Researcher: The target is thiamine diphosphokinase from Desulfobacterales: MRSIIFANGQMRILPSSIKPIEKNDIIIAADGGLRFCRKFNIIPNLIVGDLDSIDQTQLSEMEDKGVEIIKHPVRKDETDLELSLKVALDKGVSEIIILGALGARWDMTFSNALILAADYLKNMHVRLIDDYQEIICIKNNKKFFLKNHAGFMLSILPISGIAEGITMRGMEYELVNENLPMGSTRGLSNVIIDNDAFIQVNRGKLLVIINTKN

The starting nanobody, numbered sequentially like the target: DVQLVESGGGLVQPGGSLRLSCAASGRTSDILNTGWFRQAPGKAREFVVAINANGGTRDAVSLEGRFTISRDNAKNTVYLQINSLRPEDTAVYYCASILEYSSLSISEPEFYEYWGQGTLVTVSS

The predicted pose of the binder on its target:
Amino acid sequence: MRSIIFANGQMRILPSSIKPIEKNDIIIAADGGLRFCRKFNIIPNLIVGDLDSIDQTQLSEMEDKGVEIIKHPVRKDETDLELSLKVALDKGVSEIIILGALGARWDMTFSNALILAADYLKNMHVRLIDDYQEIICIKNNKKFFLKNHAGFMLSILPISGIAEGITMRGMEYELVNENLPMGSTRGLSNVIIDNDAFIQVNRGKLLVIINTKN
Amino acid sequence: DVQLVESGGGLVQPGGSLRLSCAASGRTSDILNTGWFRQAPGKAREFVVAINANGGTRDAVSLEGRFTISRDNAKNTVYLQINSLRPEDTAVYYCASILEYSSLSISEPEFYEYWGQGTLVTVSS
């Protein structure tokens, strides 16, 4: 089973890459992310959060449909997305897709993108998808293959001091064992050429952002 | 590099059960995902079930839970348990693995880099 998490940012379309939603999918609404479930006629399996942004009538309707409610205090050490990710891991999911995580408050948008680098996700296939963008985190001297993405724009952002030994192949601008410090813009606005293009980093962590709109 | 060898295929009667094995060798500690696919004559290769390094599993909903994946890390072997066999389950079954993640879903054949030779399962009519 895979997990699909609807976060409390902005979202206009349900990405075609995750369709169809399967009955075995573990669908989690993180706080106000419930509104996207309703927009796309999806009944979540779980709702996680302090629930102060969710209409009480909507909560009652979800409980009547057998939706599990995981409520936690308004003031807590973890975000609703972070708790939702941990719930998904406890369910033993094969992969995690995060939707609706970007575009609202900048503090939440940054937090949601950076959470992909969390150590508890290191062996999990996690993708953050926003309308026409996909974000993943790569690390640990492993290749990340960009299968069937020829023609898409790609950017990399170092997020852990200096990213060492970056190799990018199958793109307009290739890198071979190069270092980029955090704050470098040198990895922005590349274009994927080959259907088997890849990125590798020897040490450090990179956010990889793929624009899937051509 | 990883090498995968499937075994346990054969002729079975409808309603029977079969257990397939996928033995891995080489860089087995680096395997992130292992999946089972099948290909019936004249059809495209289709997803059956997968298991990740954390033990999380996904199966094709169309197979109605009749296919179960498990892993024995001590033997570097992944198993496919097939229950309530039907004639339409007749296919070559392939084991696949990947050491690296990609932008694709684990249900897509292109996600996987290493493939076994396949094992034939025939369900008699």

Modeller: All structures and binding effects here are computed predictions, not measurements.

Researcher: Do Ser105→Arg and Phe111→Trp, in the binder's CDR3, give better affinity?

Modeller: No, predicted affinity is far poorer. Ser105 grazes target Glu95 and Arg127, and Phe111 rests against target His125. The bulkier pair yields no reliable placement, so the cause is unclear.

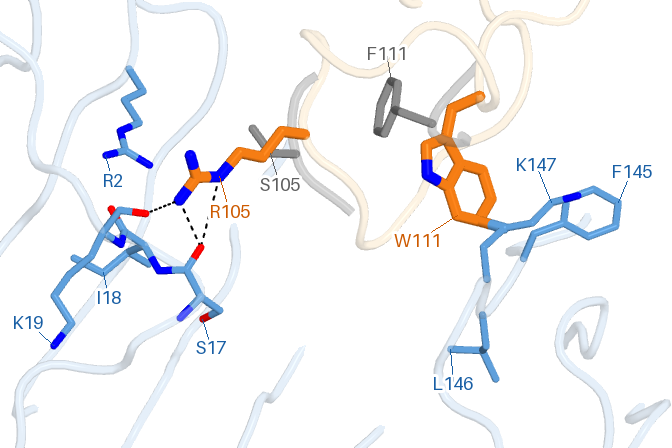
Ser105→Arg and Phe111→Trp, with old side chains gray, new ones orange and target residues, including Phe145 and Lys147, blue. The close-ups each come from a single predicted structure, whose polar contacts are dashed; the text follows the consensus of the predictions, so the two can differ.

Researcher: Do Ser102→His and Ser103→Thr, also in CDR3, weaken or strengthen the grip?

Modeller: They weaken it in the prediction. His102 leans on target Phe145 and Lys147, which serine only brushes. Thr103 adds contact with target Leu146 but loses serine's hydrogen bond to target His149. Either mutation could be responsible.

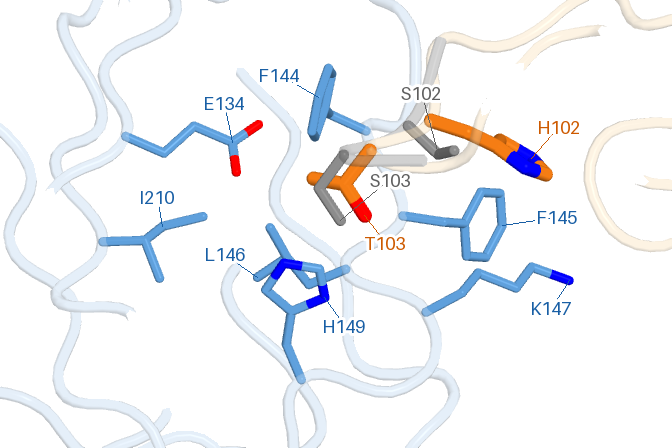
Ser102→His and Ser103→Thr with target Phe145, Lys147 and His149.

Researcher: Which way does affinity move with Arg58→Gly in CDR2?

Modeller: Downward, as modelled. Arg58 lies against target Met1 and Arg2 and forms salt bridges with target Glu22 and Glu95. Glycine gives these up, which probably costs more than it saves in repulsion from Arg2.

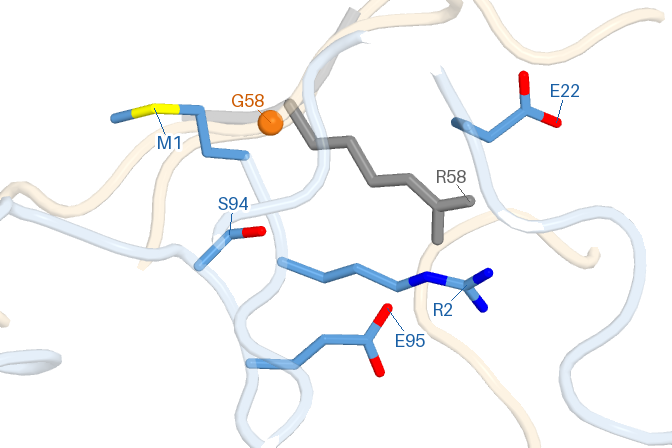
Arg58→Gly with target Met1, Arg2, Glu22 and Glu95.

Researcher: What follows from Glu100→Tyr with Ser103→Thr in CDR3?

Modeller: Improvement, and a large predicted one. Tyr100 keeps glutamate's contact with target Lys143 and Phe145, though not its hydrogen bond to the Lys143 backbone. Thr103 trades the bond to target His149 for one to the target's Lys147 backbone, and nestles against Leu146 and His149. Extra nonpolar contact may help, but neither mutation is isolated. This candidate becomes the parent sequence.

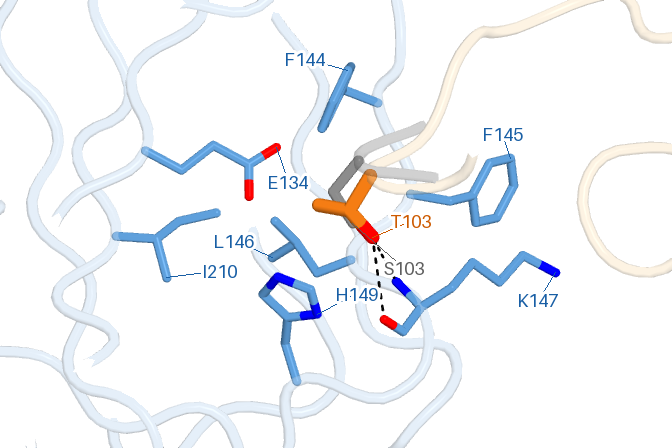
Ser103→Thr with target Phe144, Leu146, Lys147 and His149.

Researcher: What does Thr103→Met do to complex formation?

Modeller: It is predicted to be strongly disfavoured. Methionine reaches target Glu134, Ile136 and Ile210, but threonine's hydrogen bonds to the target's Phe145 and Lys147 backbone disappear. A long side chain probably pushes the loop out of position.

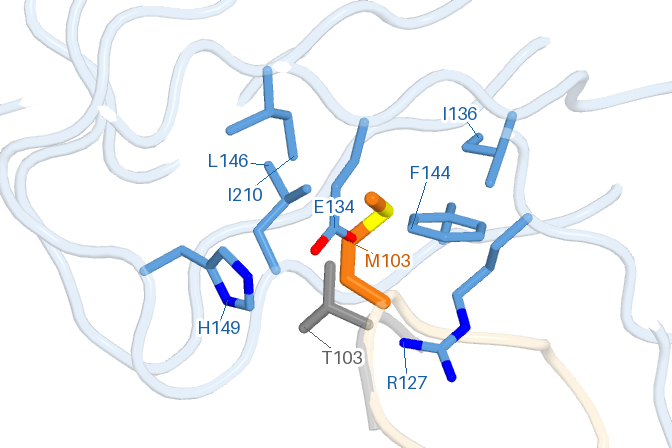
Thr103→Met with target Glu134, Ile136, Phe144 and Ile210.

Researcher: Does Tyr101→Ile in CDR3 improve on the parent sequence?

Modeller: No, computed affinity is much poorer. Tyrosine spans target Asn123, Met124, His125 and Phe144, and hydrogen-bonds to the Asn123 backbone. Isoleucine retains Phe144 and pairs with the target's backbone, but apparently cannot replace the ring's reach and polar tip.

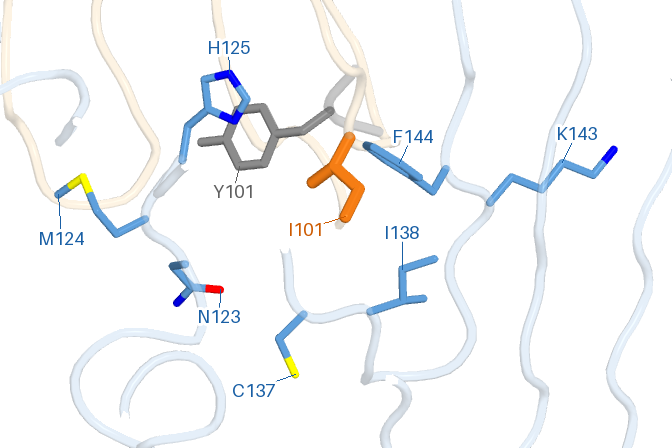
Tyr101→Ile with target Asn123, Met124, His125 and Phe144.

Researcher: Is the grip stronger or weaker with Leu32→Gly in CDR1 and Tyr100→Val?

Modeller: Much weaker, by prediction. Val100 still meets target Lys143 and Phe145, but Gly32 loses leucine's contact with target Asn123, and binder Tyr101 also lets go of Asn123. That may be the cost, though the two mutations cannot be separated.

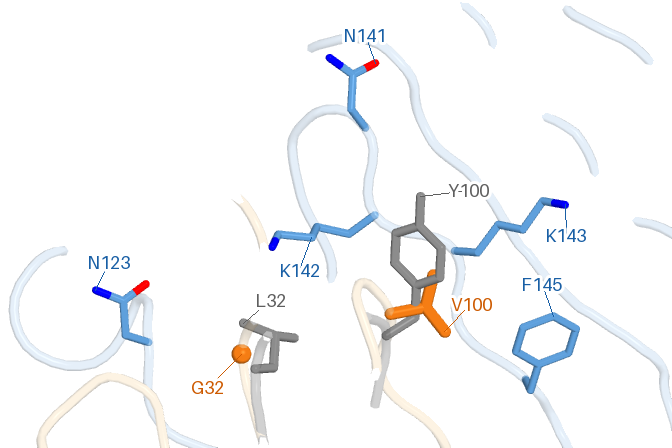
Leu32→Gly and Tyr100→Val with target Asn123, Lys143 and Phe145.

Researcher: Where does affinity go with Leu99→Ile, Tyr100→Gly and Ile106→Val, all in CDR3?

Modeller: Upward, in the prediction. Ile99 now brushes target Lys142, while Gly100 gives up most of tyrosine's contact. Val106 stays against target Glu95 and adds a hydrogen bond to it through its own backbone. Binder Tyr101 exchanges its bond to target Asn123 for one to the target's Lys139 backbone, and meets Ile138. The loop seems to resettle, with no single mutation clearly responsible. All three enter the parent sequence.

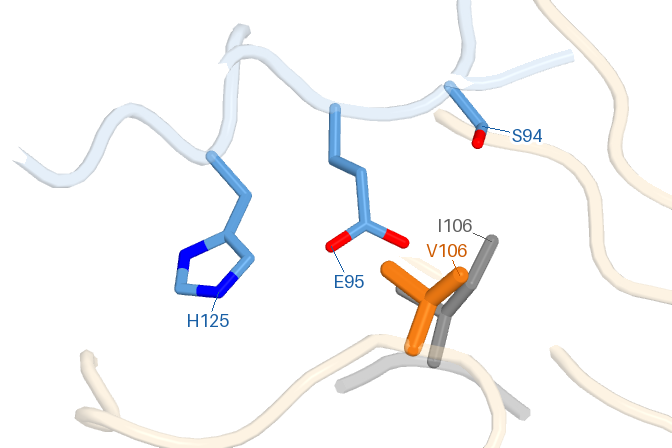
Ile106→Val with target Ser94, Glu95 and His125.

Researcher: Briefly, what is the consequence of Gly100→Pro?

Modeller: A steep predicted decline. Proline touches target Lys143 and Phe145 more than glycine does, so contacts don't explain it. Its rigid ring may strain the loop beside binder Tyr101.

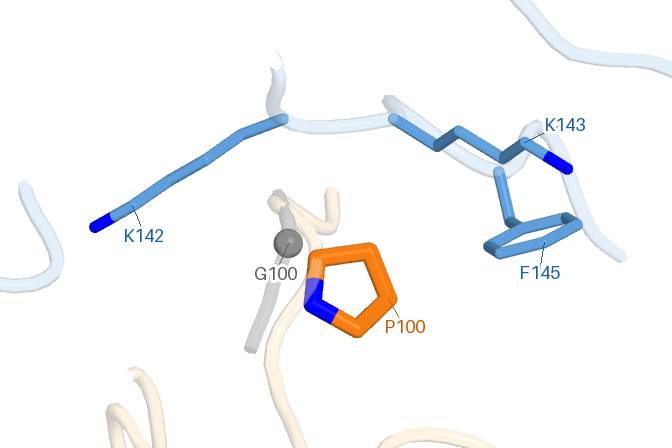
Gly100→Pro with target Lys142, Lys143 and Phe145.

Researcher: How does complex formation fare with Asp30→Thr in CDR1, plus Tyr101→Ser and Glu113→Arg in CDR3?

Modeller: It is strongly disfavoured in the prediction. In the parent sequence, Asp30 meets target Lys142, Tyr101 lies against target Ile138, Lys142 and Phe144, and Glu113 meets target Phe145. The candidate has no dependable binding geometry. Losing the ring and acidic groups near a lysine-rich stretch could each contribute.

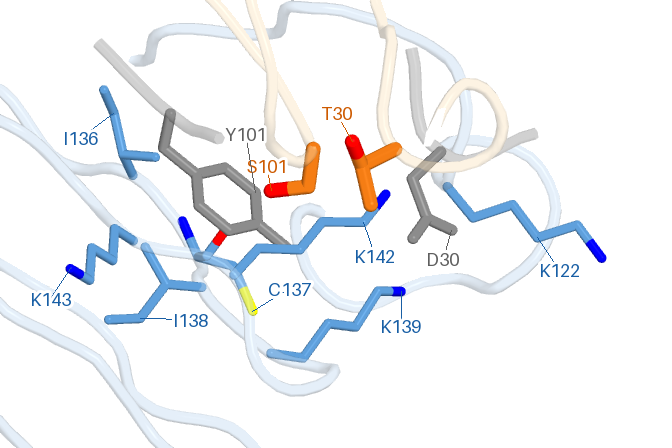
Asp30→Thr and Tyr101→Ser, overlaid on the earlier pose, with target Ile138, Lys139 and Lys142.

Researcher: Does Leu104→Tyr in CDR3 raise affinity?

Modeller: Yes, predicted affinity is better. Tyrosine preserves leucine's main-chain hydrogen bond to target His125, settles against target Lys147 and His149, and hydrogen-bonds to the Lys147 backbone. A ring with a hydroxyl seems well suited to this partly polar surface. Tyr104 joins the parent sequence.

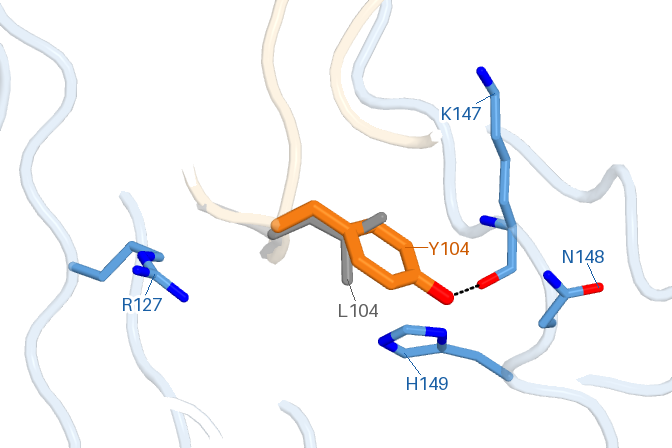
Leu104→Tyr with target Arg127, Lys147 and His149.

Researcher: Do Arg58→Lys, Tyr101→Leu and Thr103→Ser tighten or loosen the grip?

Modeller: They loosen it greatly, as modelled. Lys58 keeps the salt bridge to target Glu22 but not Glu95. Leu101 loses target Lys142 and the bond to the Lys139 backbone. Ser103 hydrogen-bonds to target His149, as Thr103 now does, but lacks threonine's snug contact with it and Glu134. Each conservative swap sheds something, so the blame may be shared.

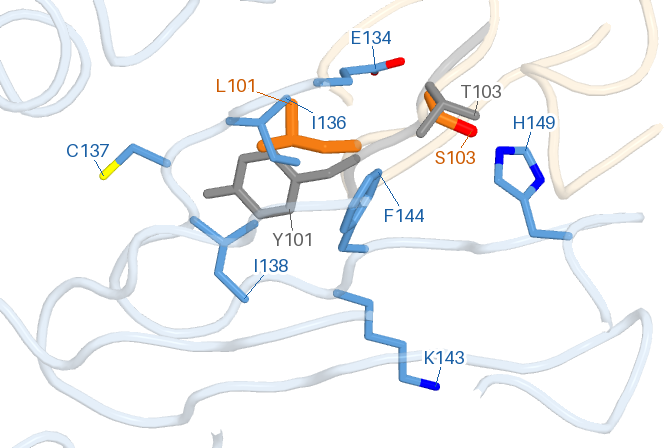
Tyr101→Leu and Thr103→Ser with target Glu134, Ile138, Phe144 and His149.

Researcher: Which direction does affinity take with Thr57→Met in CDR2, Tyr101→His and Val106→Tyr?

Modeller: Sharply downward, by prediction. Thr57 pairs backbones with target Met1, Tyr101 reaches target Lys139, and Val106 sits against target Glu95. No trustworthy pose emerges for the candidate, so a shorter ring at 101 and added bulk elsewhere are only possible causes.

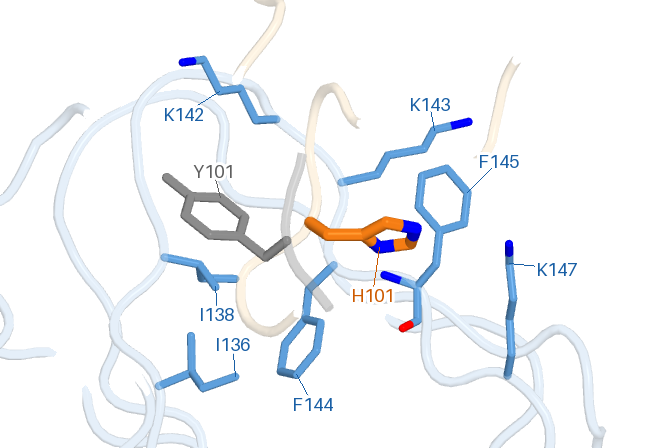
Tyr101→His, overlaid on the earlier pose, with target Ile138, Lys142 and Phe144.

Researcher: What effect does Asp59→Gln in CDR2 have?

Modeller: None, essentially, on predicted binding. Aspartate only skims target Asn24 and glutamine finds no lasting partner, suggesting a peripheral position. The parent sequence keeps Asp59.

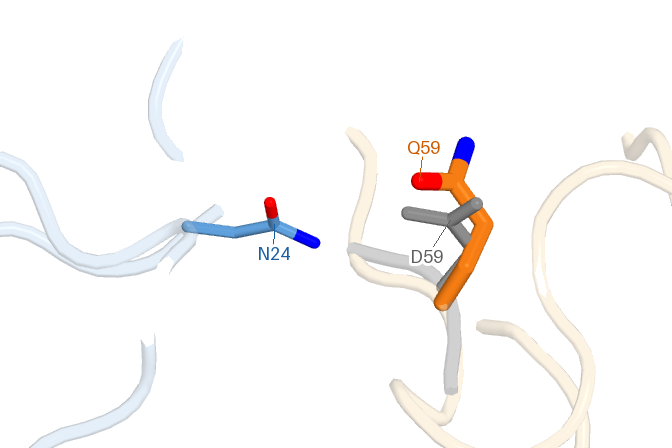
Asp59→Gln with target Asn24.

Researcher: What is expected for complex formation with Tyr101→Ser and Thr103→Val?

Modeller: It is predicted to be disfavoured. Ser101 keeps only target Phe144, losing tyrosine's other contacts and its backbone pairing. Val103 matches threonine's shape and touches target Ile136, but has no hydroxyl to bond with target His149. Both losses could matter.

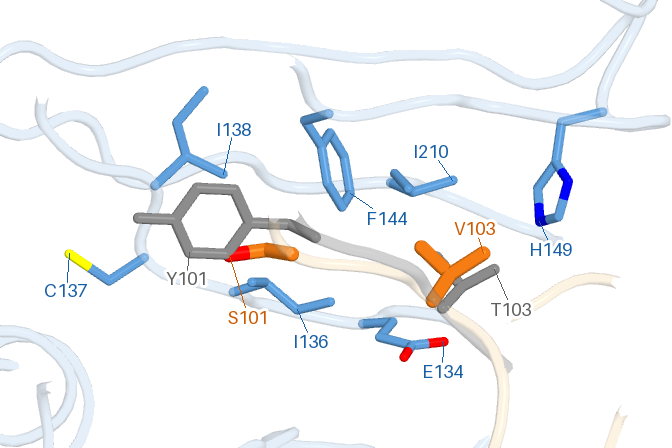
Tyr101→Ser and Thr103→Val with target Ile136, Ile138, Phe144 and His149.

Researcher: Does Val106→Leu give better affinity than the parent sequence has?

Modeller: No, modelled affinity is far poorer. Leucine touches target Ser94 as well as Glu95, but its backbone no longer hydrogen-bonds to Glu95. The starting isoleucine also lacks that bond, so shape may matter too: valine and isoleucine both branch next to the backbone, whereas leucine branches further out.

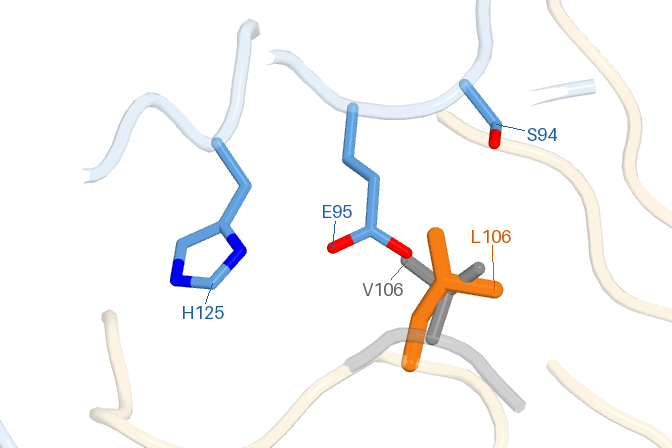
Val106→Leu with target Ser94, Glu95 and His125.

Researcher: Which design is best overall?

Modeller: The one carrying Leu99→Ile, Glu100→Gly, Ser103→Thr, Leu104→Tyr and Ile106→Val. It is predicted to bind far better than the start, with a confidently modelled interface.

Its sequence is: DVQLVESGGGLVQPGGSLRLSCAASGRTSDILNTGWFRQAPGKAREFVVAINANGGTRDAVSLEGRFTISRDNAKNTVYLQINSLRPEDTAVYYCASIIGYSTYSVSEPEFYEYWGQGTLVTVSS

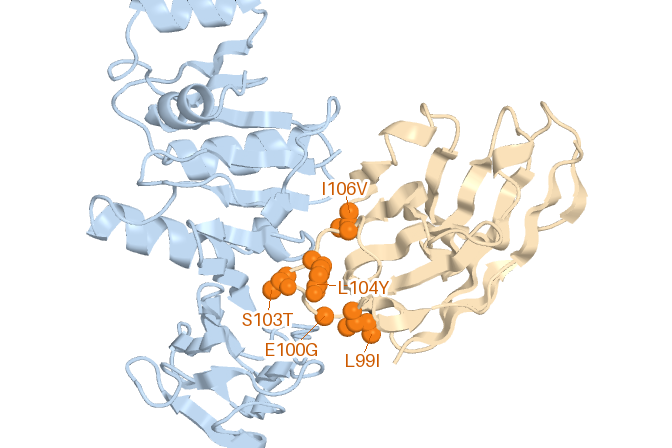
The final complex, with target pale blue, binder pale orange and side chains that differ from the start as orange spheres.

Researcher: What does this target want from a binder?

Modeller: The predictions favour a CDR3 that pairs its backbone with target Lys143 and Phe145. Binder position 101 wants tyrosine, lying against target Ile138 and Phe144 and reaching the Lys139 backbone; every candidate replacing it fares worse. Position 103 favours a small hydroxyl-bearing side chain, such as threonine, beside target His149. Position 104 favours tyrosine against target Lys147 and His149, and 106 a compact branched residue, such as valine, against target Glu95. In CDR2, Arg58 supports the interface by bridging target Glu22 and Glu95, while position 59 appears to matter little.

The predictions argue against proline at 100, methionine at 103, leucine at 106 and glycine at 58. The first three all touch more of the target than the residues they replace, so added contact seems worthwhile only when the loop's shape and hydrogen bonds survive.